Client: How can a minibinder cover greasy side chains while also satisfying the charges and strand backbone beside them? That is the problem at this site on bacterial phosphoribosylglycinamide formyltransferase 2.

The target sequence is: MKIGTPLSPNATRVMLLGSGELGKEVIIALQRLGVEVIAVDRYANAPGHQVAHRSHVIDMTNSDTLLNLVKLEKPHYIVPEIEAINTDVLAQIEKSGDAIVIPTVKAVQLTMTEKVFAI

The starting binder is: GEARAKRVAERMLRRYPDTAREAVDADGNTVYVFLVNGRRSTITVMYDEEDGQWLLRFRAPEAESAEDEQAILIAIGRLEAHLLQDRIENQ

Here is the predicted structure of the unmutated complex.
């Protein structure tokens, strides 16, 4: 399957839940691949907001708010980058098949910088 | 699983061509060794028997400067994007 063109009918849309300094680097790399990126965080002007196709400021622990945003943006993939996210909503979305949730999770420590990805 | 992990790691290593090498750790895991801002970093392909899944583990030495920290963040971001790329293209 090919990654389409951002902002077009054939786009591949990825929603990042958490858009700090690491999120910014993920977004930049995804955009170089031709991915349409929606950046989400709980505060305005997060680093990732400045480099995404669309950005949102929401409380990601609020179930209605998170679910409504996913329905609005219709991402194909959702990538949780932080812990403060309503995981019941993510499970609901995954069960319904509305988007694929990609867990990137098992970060250990920043100072002995280690990041673990489940495959 | 394992094939995806190795594809992703190898794609990542093409970003670091002058320093990349493949090794095996004490547990028999494949380890890709490369330099991030001149400092040795690794990606290990390993199987988590408890959870029944393949993992990619990036490790870098503790950052000694803001420049090290930034280079580590860039490397992690690239690795994550290549994982997502593989998931999108090979689902």
């Amino acid at each position: 399957m090919k990654i389409g063109t951002p902002l077009s009918p054939n786009a591949t849309r990825v929603m990042l839940l958490g858009s700090g300094e690491l999120g910014k680097e993920v977004i930049i790399a995804l955009q170089r691949l031709g991915v349409e990126v929606i950046a989400v965080d709980r505060y305005a002007n997060a680093p990732g907001h400045q480099v995404a196709h669309r950005s949102h400021v929401i409380d990601m622990t609020n179930s209605d708010t998170l679910l409504n945003l996913v329905k609005l943006e219709k991402p194909h993939y959702i990538v949780p980058e932080i812990e403060a996210i309503n995981t019941d909503v993510l499970a609901q979305i995954e069960k319904s098949g509305d988007a694929i949730v990609i867990p990137t999770v098992k970060a250990v420590q920043l100072t002995m910088t280690e990041k673990v990805f489940a495959i | 699983g394992e094939a995806r992990a190795k594809r992703v790691a190898e794609r990542m290593l093409r970003r670091y061509p002058d320093t990349a090498r493949e090794a095996v750790d004490a547990d028999g895991n494949t380890v890709y060794v490369f330099l991030v801002n001149g400092r040795r970093s690794t990606i290990t392909v390993m199987y988590d028997e408890e959870d029944g899944q393949w993992l990619l583990r990036f490790r870098a030495p503790e950052a000694e400067s803001a420049e090290d920290e930034q280079a580590i963040l860039i490397a992690i971001g690239r690795l994550e994007a290549h994982l997502l790329q593989d998931r999108i293209e090979n689902q």

Consultant: None of these binders has been made or assayed, so structures and outcomes alike are computed. Each step is compared with the baseline, the best design up to that point.

Client: G1S changes the binder's first residue, which grazes target I119. Does it loosen the hold?

Consultant: No, the predicted hold is about the same. Serine also only grazes I119, so glycine stays.

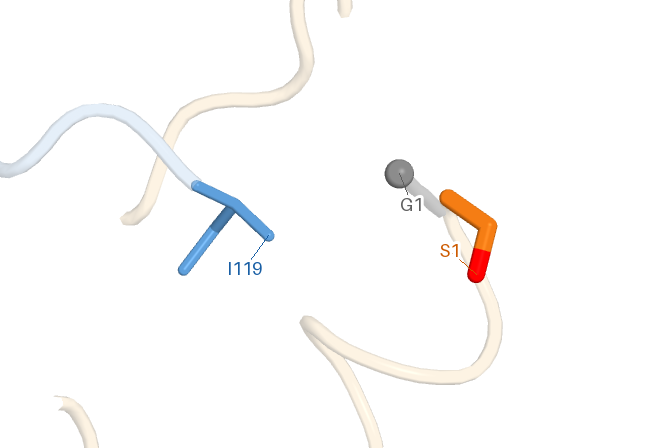
G1S near target I119, with the old residue gray, the new one orange and the target's residues blue. In every panel, a dashed line is a polar contact in that particular model; the text follows the consensus of the predictions, so the two can differ.

Client: In the binder's second helix, G77 skims target L22, E25, V26 and A29, while E80 rests against target V26 and F117, near the like-charged E81. How would you describe the impact of G77A with E80A?

Consultant: Negative, by prediction. A77 presses on target E25 and V26, A80 loses V26, and the binder's salt bridges to target K106 disappear. Crowding at 77 or lost packing at 80 could be responsible.

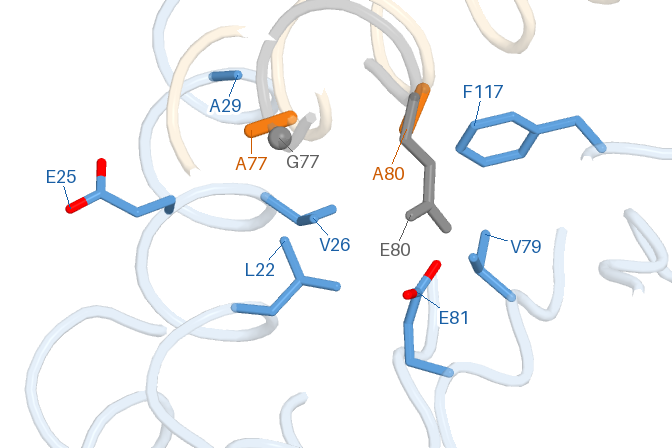
G77A and E80A with target E25, V26, E81 and F117.

Client: On that helix, I76 touches target L22 and K115. If built, would I76V with E80R beat the baseline?

Consultant: Probably not; it is predicted to fall short. Valine keeps both contacts, while arginine forms a salt bridge with target E81 and hydrogen bonds to the backbone of P80 and P103. Packing elsewhere on target I119 and T12 is lost, so accommodating arginine may shift the helix.

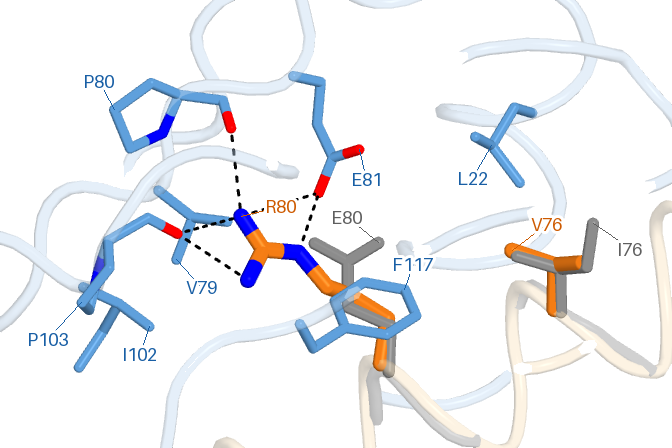
I76V and E80R with target L22, P80, E81 and P103.

Client: Binder A81 nestles against target A29 and L30. Is A81I expected to keep, gain or lose binding?

Consultant: It is expected to lose a great deal. The binder cannot be placed reliably, which suggests that isoleucine is too bulky where these helices meet.

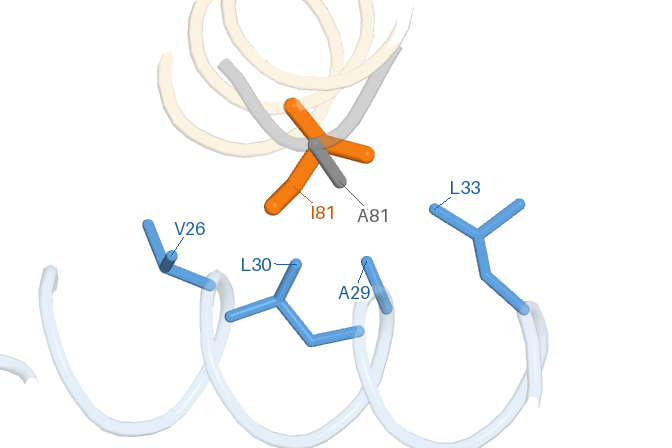
A81I with target V26, A29, L30 and L33.

Client: Binder A63 sits in a loop without lasting target contact. Does A63P weaken the hold?

Consultant: No, the modelled hold becomes firmer, and A63P joins the baseline. Proline merely brushes target T113, so the benefit may come from stiffening the loop.

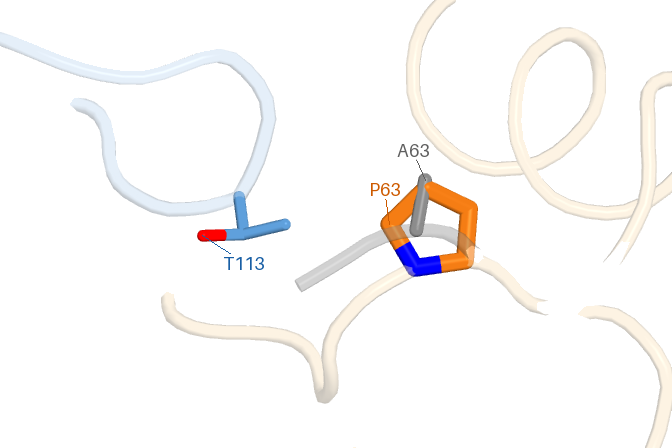
A63P near target T113.

Client: F58, in the binder's fourth strand, shares a backbone hydrogen bond with target K115. What impact does F58L have?

Consultant: Negligible, by prediction, so F58 stays. The bond survives, as it needs no particular side chain, and binder I76 picks up target F117.

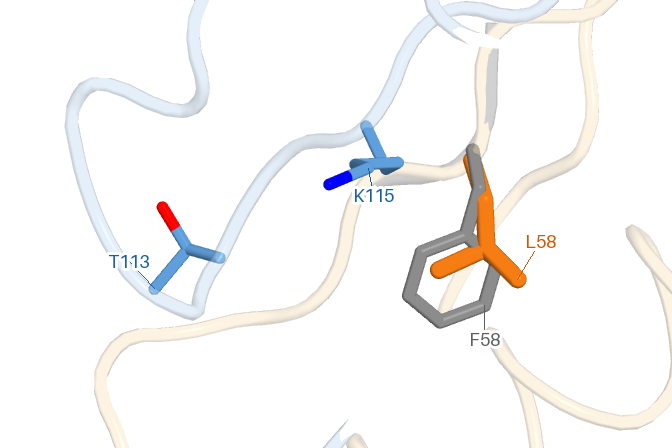
F58L with target T113 and K115.

Client: On that strand, L55 lies against target K106, V116 and A118, while the binder's helical R78 grazes target A29. Would L55I with R78F outdo the baseline?

Consultant: Probably not; computed binding is weaker. I55 touches target V116 and F117 instead, F78 still hardly reaches A29, and binder D48 loses its salt bridge to target K106. Branching near the backbone may fit poorly at 55, though neither substitution is isolated.

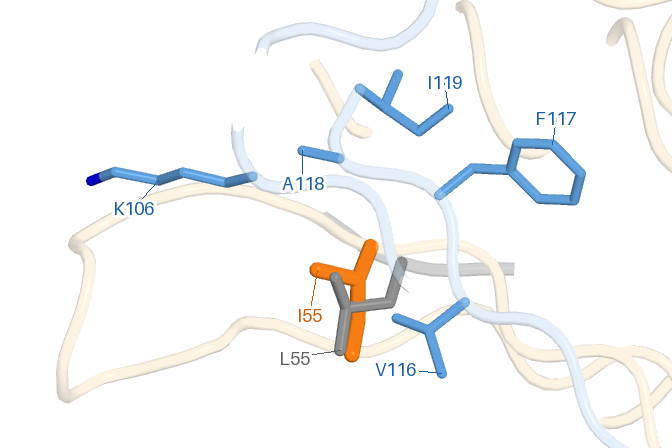
L55I with target K106, V116, F117 and A118.

Client: Farther along the binder's helix, L84 touches target L30, V79 and I102, and Q85 touches target L33. Should L84V with Q85L keep, gain or lose binding?

Consultant: A gain is predicted, and both carry forward. Valine gives up I102, leucine spans target I3 and L33, and binder H82 and Q91 add packing. Replacing a polar amide with leucine plausibly suits this greasy patch, but the credit belongs to the pair.

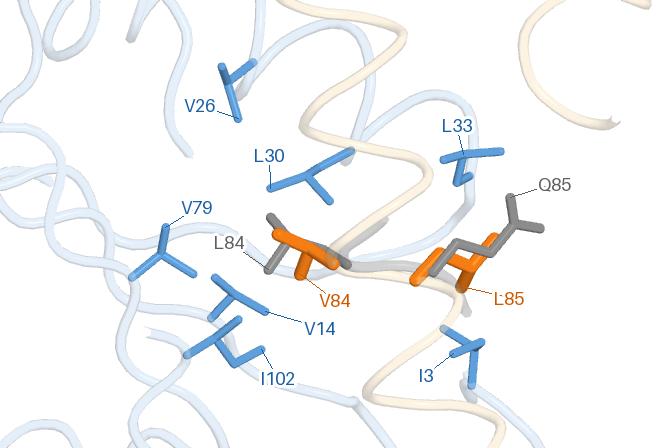
L84V and Q85L with target I3, L30, L33, V79 and I102.

Client: Binder I88, near the helix's end, rests on target T12 and Y77. Does I88V together with A81I reduce the hold?

Consultant: Yes, the predicted hold drops sharply. V88 keeps only Y77, and I81 meets target E25 and V26 instead of A29 and L30. Bulk at 81 probably displaces the helix, consistent with A81I alone.

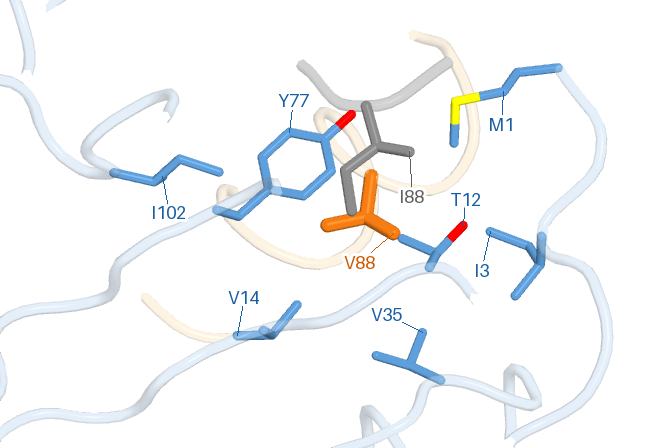
I88V with target T12 and Y77.

Client: Earlier in the helix, binder L73 touches target L22 and M112. How would you rate L73A with G77A?

Consultant: The expected effect is negative. A73 scarcely reaches L22, and A77 again presses on target E25 and V26. Lost hydrophobic cover may matter, as may crowding at 77.

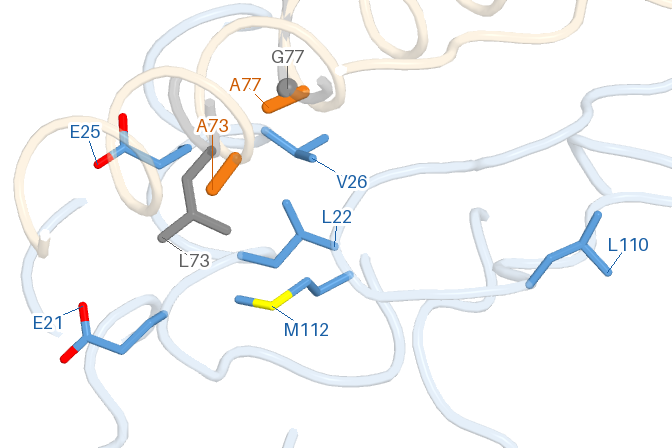
L73A and G77A with target L22, E25, V26 and M112.

Client: Binder Q70, on the same helix, hydrogen-bonds to target E25. Would Q70L with E80A beat the baseline?

Consultant: Probably not; it is predicted to fall far short. Leucine cannot make that bond, and binder L85 loses target I3, although A80 touches target V26 and F117. These changes do not fully explain so large a drop.

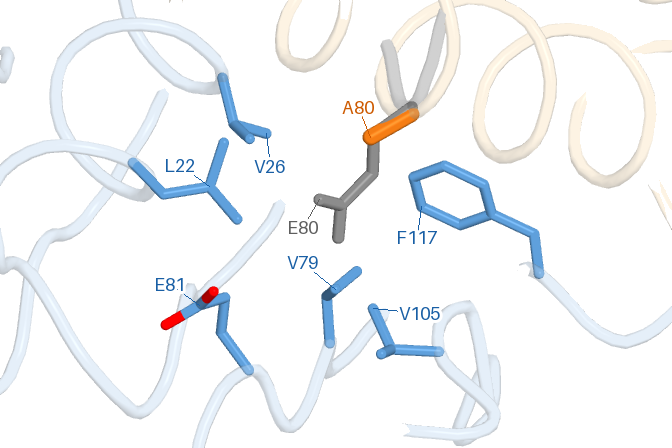
E80A with target V26, E81 and F117.

Client: Binder R87, late in the helix, leans on target I102. Is Q70R with R87L expected to keep, gain or lose binding?

Consultant: It is expected to keep it, and the baseline stands. L87 still meets I102, while R70 loses the E25 bond and sits near the target's positive K24. That bond therefore seems dispensable, which casts suspicion on E80A in the previous step.

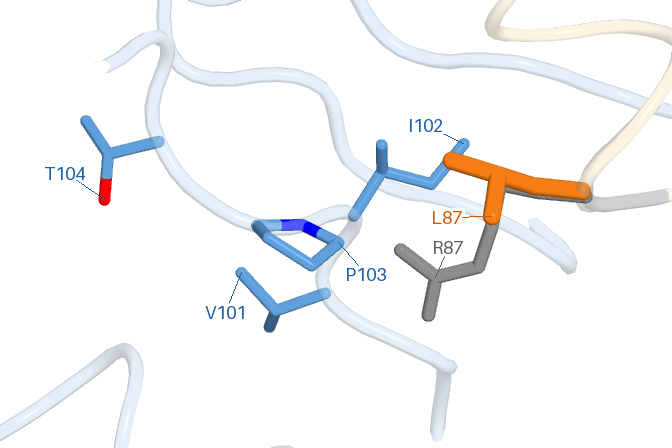
R87L near target I102.

Client: On the binder's fourth strand, R59 lies against target E114 and forms a salt bridge with it. Does R59K loosen the hold?

Consultant: No, the modelled hold hardly changes, and R59 stays. Lysine only skims target T113 and E114, so the bridge apparently contributes little.

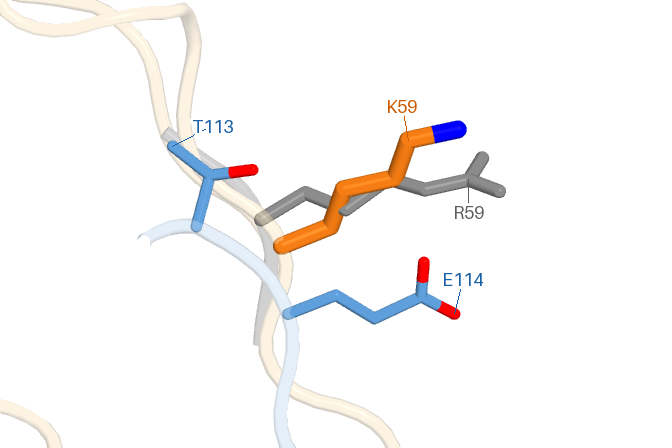
R59K with target T113 and E114.

Client: The binder's helical L83 touches target F117 and I119. What is the impact of L83I?

Consultant: Negligible in the predictions, so it is not kept. Isoleucine retains both contacts and adds target T104, without evident benefit.

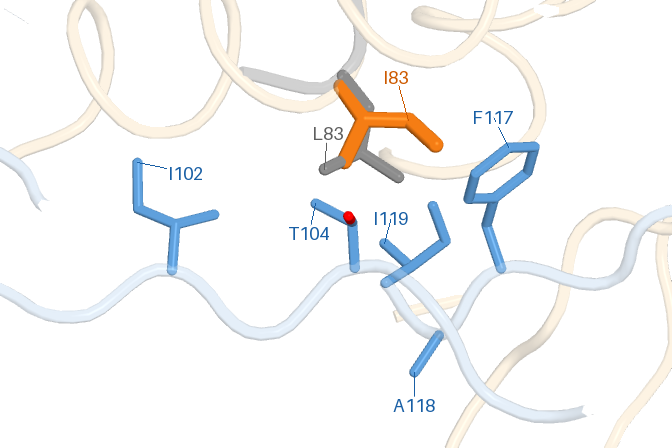
L83I with target T104, F117 and I119.

Client: L83V shortens that same leucine, and R78E reverses the binder's charge beside target A29. Would the pair beat the baseline?

Consultant: Most likely, yes; predicted binding improves, and both are kept. V83 touches the same residues as isoleucine, E78 just reaches target R32, and binder R15, Q53 and I88 gain contacts. A negative charge near R32 may help, though no salt bridge appears and the two effects cannot be separated.

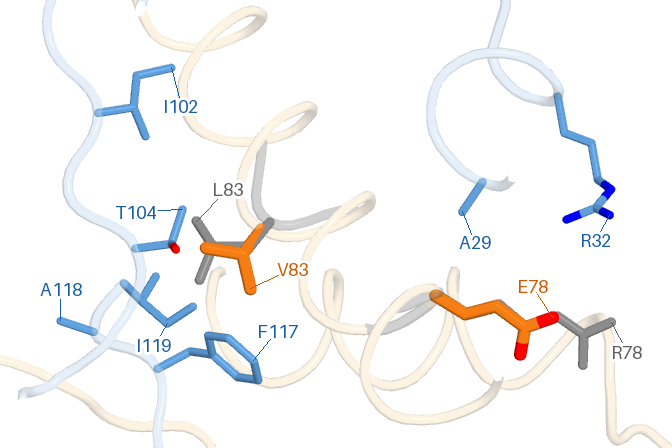
R78E and L83V with target A29, R32, T104, F117 and I119.

Client: R4, in the binder's first helix, touches target I119, and L79, in its second, touches target F117. Should R4M with L79R keep, gain or lose binding?

Consultant: A large loss is predicted, so neither is kept. Both contacts persist and binder E78 gains a salt bridge to target R32, but binder A5, R15 and Q53 lose contacts. The likeliest cost is partly burying arginine's charge against F117, though R4M may contribute.

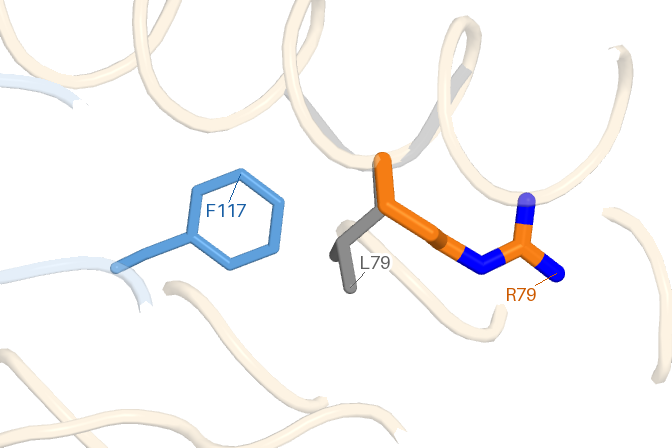
L79R near target F117.

Client: Which design comes out best, and what does this target want?

Consultant: The best carries A63P, R78E, L83V, L84V and Q85L. It is predicted to bind far better than the start, with a confidently modelled interface.

Its sequence is: GEARAKRVAERMLRRYPDTAREAVDADGNTVYVFLVNGRRSTITVMYDEEDGQWLLRFRAPEPESAEDEQAILIAIGELEAHVVLDRIENQ

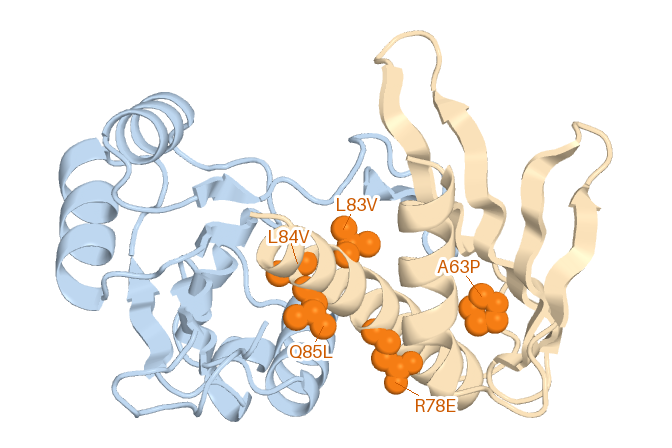
The final complex, with the target pale blue, the binder pale orange and side chains that differ from the start as orange spheres.

Consultant: The predictions favor a binder strand whose backbone at 54, 56 and 58 pairs with target I119, F117 and K115, with leucine at 55 and proline in the following loop. Alongside it, they favor a helix with hydrophobic side chains: leucine at 73 and 79 against target L22 and F117, compact valines at 83 and 84, leucine at 85 and isoleucine at 88. Glutamate is favored at binder 78, and also at 80 despite nearby target E81. Binder 77 and 81, facing the target's helix, are best left small.

The clearest thing to avoid is bulk at 81. Evidence from paired substitutions also argues against arginine at 79, alanine or arginine at 80, and shortening L73.